Fitting a nanobody to a recombinase

Our nanobody covers a stretch of helix and a neighbouring loop on a recombinase, a surface that mixes small hydrophobic side chains with polar and acidic ones.

The target sequence: MGRSIPVKIGQKEFASKQKARGYYMDQRPDVKAVGIISEGDYFEELKELFTLYCDSCPGWELNGHLIKHFTVQNEPRFTNGRWVSHPCYKVQLSNGELRPFSVEKAIDAIVKAAAADQQK

The starting nanobody: QVQLQESGGGLVQAGGSLRLSCAASGSTSSIFLVDWDRQAPGKQRELVATIARTGISRYADSVKGRFTISRDNAKNTVYLQMNSLKPEDTAVYYCNARAKNEGGETENYWGQGTQVTVSS

In silico complex, binder last:
């Protein structure tokens, strides 16, 4: 087994990107079942993830809009020659936008930005 | 095949606290959400708080910052800690367990309710 590089997302540390991805992705069924989350520990953790993503990824800037709540909704996805329903995180912003986002892309962007800073 | 027993209600002065309990028995492994609802005389039942098995939770705006929902999975019990109680919190509080049957359909199980009375 090769060595994994720890990943920090806000105040949380993970042994690897895959552990970080799994942490957020595995909670999608509960967020979907609850409906929306707008407070509590997991809300703050998602807010941290999304804020860092926005800071690390050009074109995803919050531009002063506030994060109101998170939800999980199914989105169609074309996989292996057919359409499947895929649960997707979405963030409700204060400007009325309900924006889907990928946990994997968010984590990749955050890790890439952190690595670039260390190479200065 | 799920039975719920609420407890912890009573009379308390404004500003006081109560802790409600909802103990589940029977086929509890199929429960995926537990709600606390309340109904004041002459009013419609309203959602107070919801908790998933993992602890992910949601609150009504009227109770945010004052009420905390939590669970003890070993005891199959969900709690509602109610702080800074106000006379408008006076109601019968009901727990509702949402469970999946073998066909994947959602079934709702309700407790009998527990009276909370907040005096000025």

Numbering runs sequentially along each chain, without antibody conventions. Every structure and every change in binding here is a computer prediction, and nothing has been measured. Each candidate makes one or more swaps in the nanobody and is compared with the best design so far.

1. We begin with I56V in CDR2, where the binder's Ile56 rests against the target's Gln27, Val31, Val34 and Tyr42. In simulations, the variant is predicted to bind less favorably than the starting design. The model cannot place it reliably. Valine is one carbon shorter, so it may fail to fill this largely hydrophobic patch.

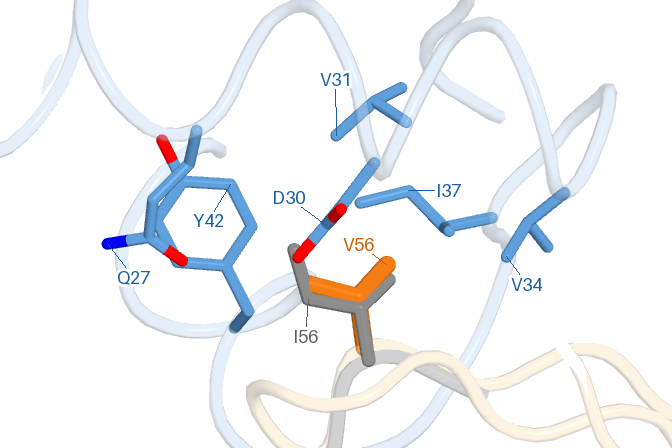
I56V near target Gln27, Val31, Val34 and Tyr42, with the old side chain gray, the new one orange and target residues blue. The close-ups each come from a single predicted structure, whose polar contacts are dashed; a bond that most other predictions lack is treated as absent in the text.

2. Next come L33Y and A52W. Leu33, in CDR1, touches the target's Ala33 and Val34, while Ala52, in CDR2, meets its Asp30. The predicted verdict on binding: much worse. No dependable arrangement emerges. Either aromatic ring could crowd the helix, but we cannot separate their effects.

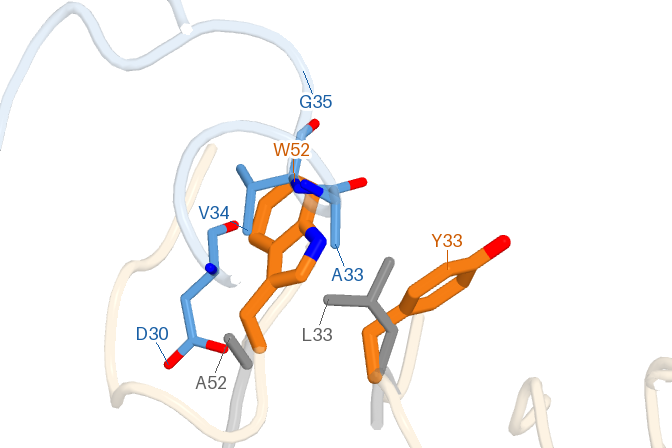
A52W and L33Y, overlaid on the earlier pose, near target Asp30, Ala33 and Val34.

3. This candidate combines L33V, T54D and R58M. Leu33 covers the target's Ala33 and Val34, and Thr54 hydrogen-bonds to its Asp30. Arg58 lies against its Val34 and Ile36 and hydrogen-bonds to the Val34 backbone. The swaps sharply reduce predicted affinity, leaving the pose uncertain. Aspartate may repel Asp30, methionine's side chain cannot donate a hydrogen bond, and valine has less reach than leucine.

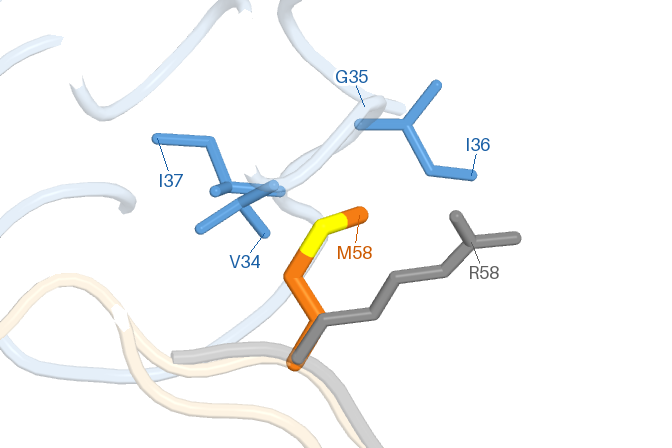
R58M, overlaid on the earlier pose, near target Val34 and Ile36.

4. Now consider T50A, at a CDR2 threonine that only grazes the target's Val34. Modeling suggests that the binder gains affinity, so we carry Ala50 forward. The alanine makes no consistent contact, but the binder's Ile56 now also reaches the target's Asp30. Perhaps the loop settles differently, though the contacts do not clearly explain the gain.

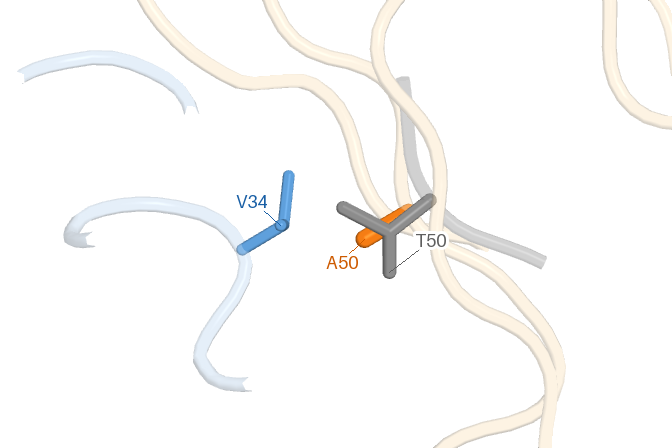
T50A beside target Val34.

5. Here we have F32Y, T54V and Y59S. Phe32 touches the target's Ala33, Thr54 hydrogen-bonds to its Asp30, and Tyr59 leans on its Glu39. So edited, the binder is expected to bind less strongly. Tyr32 keeps the Ala33 contact, Val54 touches Asp30 without the hydrogen bond, and Ser59 scarcely reaches Glu39. Either loss could account for the decline.

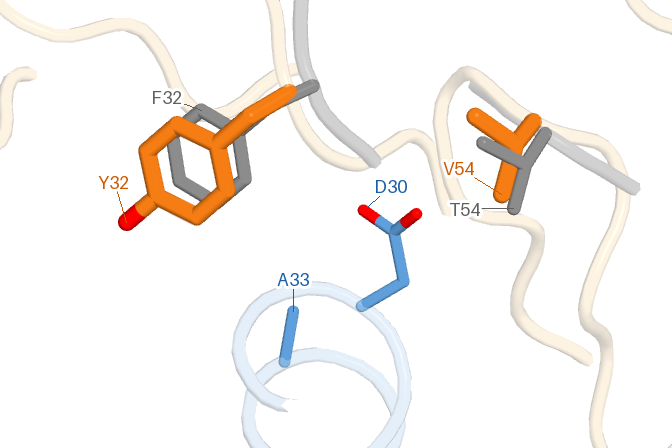
T54V and F32Y with target Asp30 and Ala33.

6. We turn to S57R and R58K. Ser57 brushes the target's Ile37, and Arg58 grips its Val34 and Ile36. Under these swaps, the modeled interface becomes much weaker, and its geometry is unreliable. Lysine keeps the charge but may miss arginine's backbone hydrogen bond, or the large Arg57 may not fit.

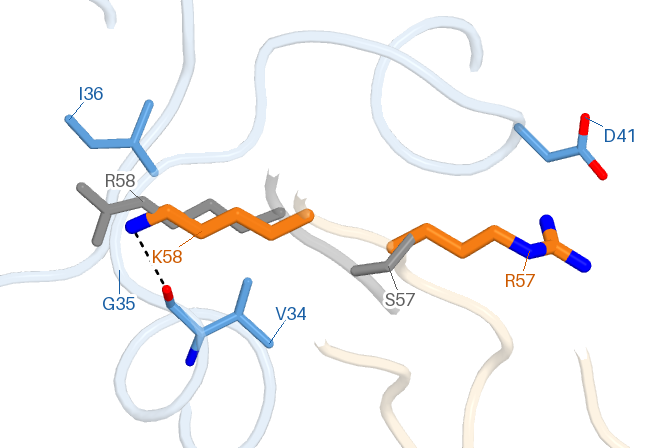
R58K and S57R near target Val34, Ile36 and Asp41.

7. L33T, R58K and Y59A alter the residues facing the target's Ala33 and Val34, its Val34 and Ile36, and its Glu39, respectively. In simulations, this variant is predicted to bind far less favorably than the best design so far. With no trustworthy pose, we can only suspect that it gives up too much contact along both helix and loop.

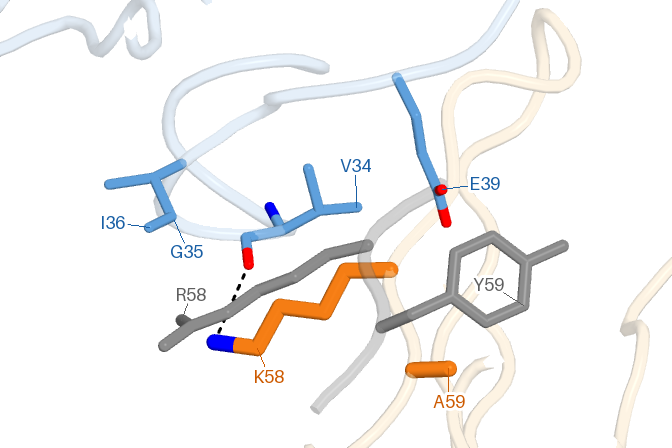
R58K and Y59A near target Val34, Ile36 and Glu39.

8. R58G removes the side chain that holds the target's Val34 and Ile36, while K100Y changes a CDR3 residue with no regular target contact. The computed verdict: binding worsens. Tyr100 stays unengaged, and Gly58 only skims Val34, Ile36 and Ile37. The binder's framework Lys64 rests more closely on the target's Ser38, but Ile56 loses Val34. The missing arginine is the likelier cause.

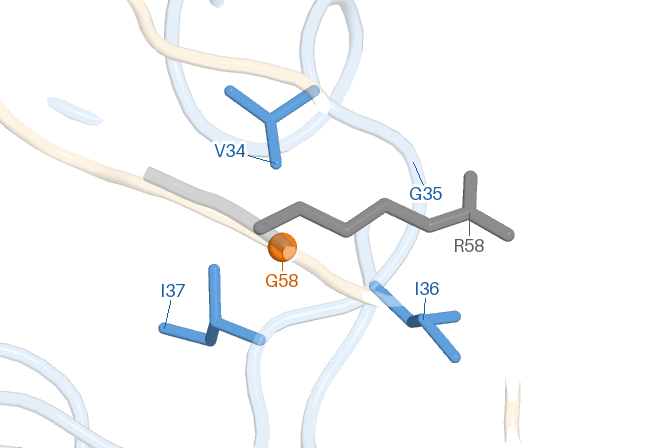
R58G near target Val34, Ile36 and Ile37.

9. Now take F32Y, L33F and I56M. Phe32 and Leu33 share the target's Ala33, Leu33 also meets Val34, and Ile56 spans the patch from Gln27 to Tyr42. These swaps greatly reduce predicted affinity, and the binder finds no convincing placement. All the new residues are largely hydrophobic, which suggests that shape matters too.

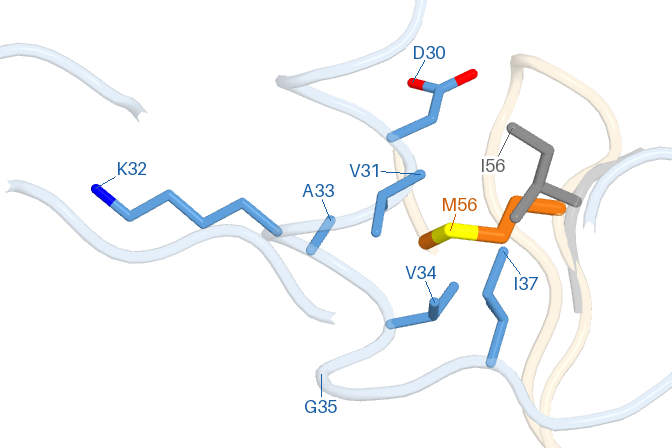
I56M, overlaid on the earlier pose, near target Asp30, Val31 and Val34.

10. A52L and R58Q replace the alanine against the target's Asp30 and the arginine against its Val34 and Ile36. Modeling suggests a large loss of affinity, with the docking left in doubt. Leucine may be too bulky beside Asp30, although this pair cannot tell us what glutamine does alone.

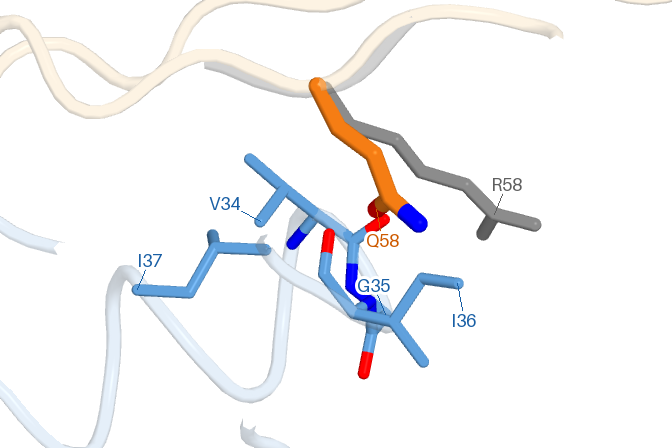
R58Q, overlaid on the earlier pose, near target Val34 and Ile36.

11. L33F, R58K and Y59N revisit the contacts with the target's Ala33 and Val34, its Val34 and Ile36, and its Glu39. With these swaps, the binder is expected to bind much less strongly. Again the pose is unresolved. Phe33 and Lys58 have each appeared in poor candidates before, but always with other swaps, so neither can be singled out.

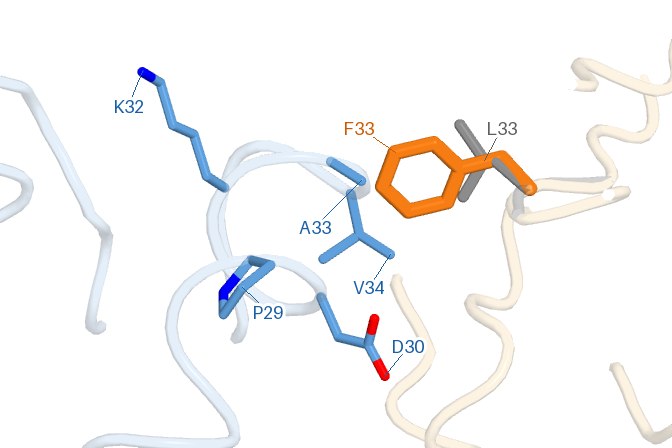
L33F, overlaid on the earlier pose, near target Ala33 and Val34.

12. Here R58G stands alone, removing the arginine that lies on the target's Val34 and Ile36. Under this swap, the predicted interface becomes weaker. Glycine hardly meets either residue, and the backbone hydrogen bond disappears. The binder's Ile56 loses Val34, and Lys64 trades its hydrogen bond to the target's Ser38 for simple contact. A side chain at 58 apparently steadies the wider interface.

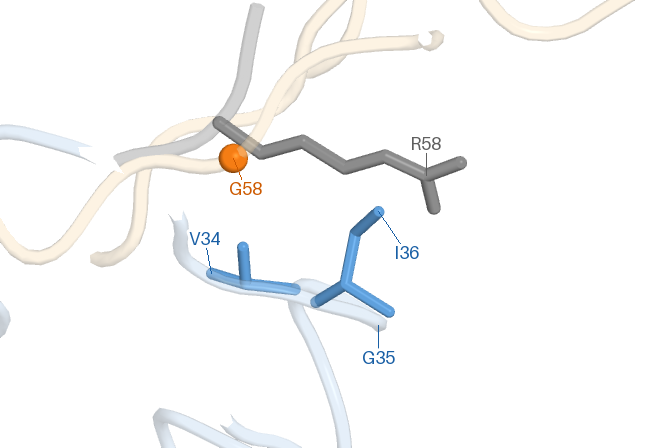
R58G near target Val34, Gly35 and Ile36.

13. T54S and R58N shorten the residues that hydrogen-bond to the target's Asp30 and Val34 backbone. In simulations, this variant is predicted to bind more favorably than the best design so far, and we keep both swaps. Ser54 preserves the Asp30 bond, while Asn58 preserves the backbone bond and the contacts with Val34 and Ile36. The binder's Lys64 lets go of Glu39. Smaller polar groups may do the same work more economically, but the contacts show no obvious gain.

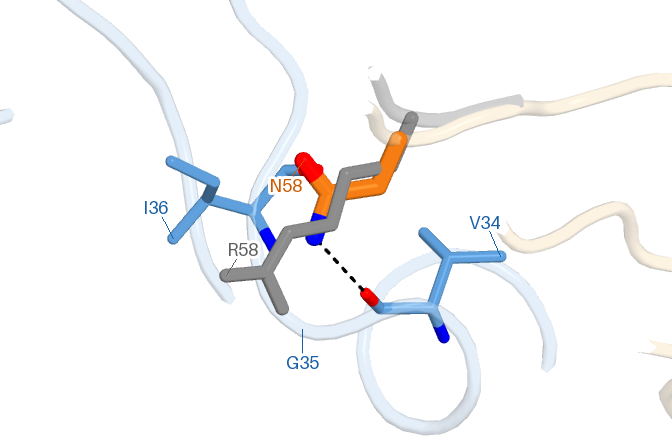
R58N near target Val34, Gly35 and Ile36.

14. Y59R replaces the tyrosine resting against the target's Glu39. The predicted verdict: binding improves, and Arg59 stays. Arginine maintains that contact and adds a salt bridge to Glu39. Because this swap comes alone, the new charge pairing is a persuasive explanation.

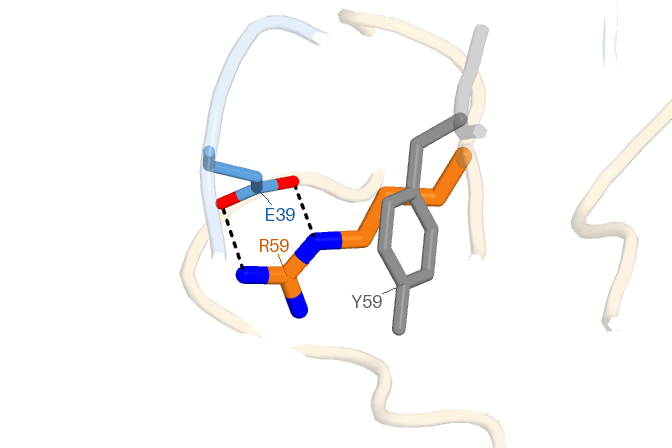
Y59R beside target Glu39.

15. Now we try A50T, N58Q and R98K. Ala50 at this point grazes the target's Val34, Asn58 holds its Val34 and Ile36, and Arg98 in CDR3 has no lasting contact. Together the swaps enhance predicted affinity, and all are carried forward. Thr50 sits against Val34, while Gln58 shifts to the target's Ile36, Ile37 and Glu39 and hydrogen-bonds to both the backbone and side chain of Ser38. The binder's Arg59 adds a backbone hydrogen bond to Glu39, Ile56 releases Asp30 and Val34, and Lys98 remains unengaged. A closer hold on the loop plausibly helps, though no swap is isolated. Notice that both Thr50 and Gln58 belonged to less favored designs earlier, so context seems to matter.

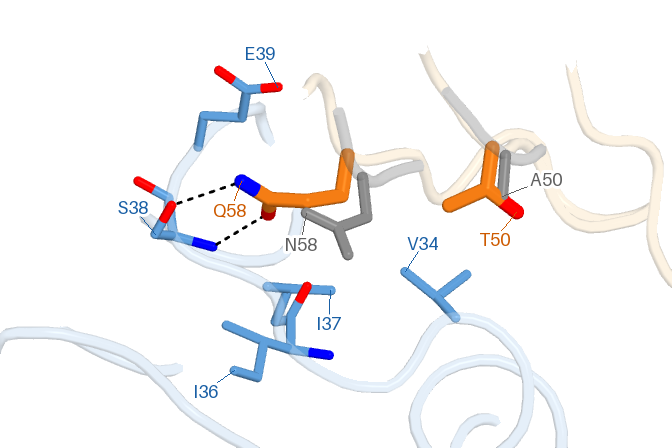
N58Q and A50T with target Val34, Ile36, Ile37, Ser38 and Glu39.

16. T50G, S54G and R59N change the residues that touch the target's Val34, hydrogen-bond to its Asp30 and pair with its Glu39. Modeling suggests that the binder loses much of its affinity. Gly54 still bonds to Asp30 through its backbone, but Gly50 and Asn59 make only glancing contact, and Gln58 loses Ile37 and Glu39. The binder's Ile56 regains Asp30 and Lys64 regains Glu39, which probably cannot offset the lost salt bridge and looser loop.

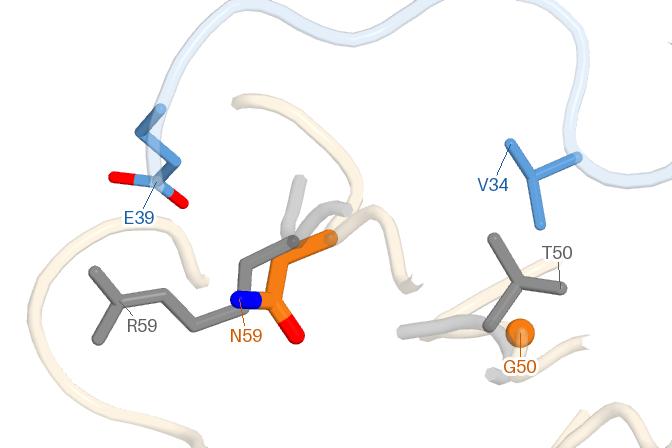
R59N and T50G near target Val34 and Glu39.

The best design overall is candidate 15, which differs from the start by T54S, R58Q, Y59R and R98K. Its predicted binding is far better, and the model is confident of its interface.

Its sequence: QVQLQESGGGLVQAGGSLRLSCAASGSTSSIFLVDWDRQAPGKQRELVATIARSGISQRADSVKGRFTISRDNAKNTVYLQMNSLKPEDTAVYYCNAKAKNEGGETENYWGQGTQVTVSS

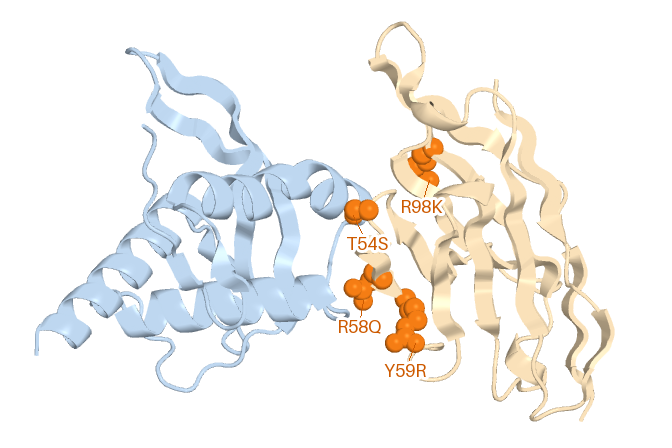
The final complex, with the target pale blue, the binder pale orange and side chains that differ from the start as orange spheres.

So what does this target want? The predictions favor an interface carried mostly by CDR2. Along the target's helix, they favor the binder's Phe32 and Leu33 over Ala33 and Val34, a small Ala52 and a hydroxyl at 54 beside Asp30, and isoleucine at 56 against Gln27 and Tyr42. Position 50 takes alanine or threonine, depending on its neighbours.

At the target's loop, they favor a hydrogen-bonding amide at the binder's position 58, arginine at 59 to pair with Glu39, and Lys64 bonding to Ser38. CDR3 makes no steady contact.

The clearest things to avoid are valine at 56 and glycine at 58, each tested alone. Bulk at 33 or 52, an acid facing Asp30, lysine at 58 and short side chains at 59 are also disfavored in the predictions, though only in combination with other swaps.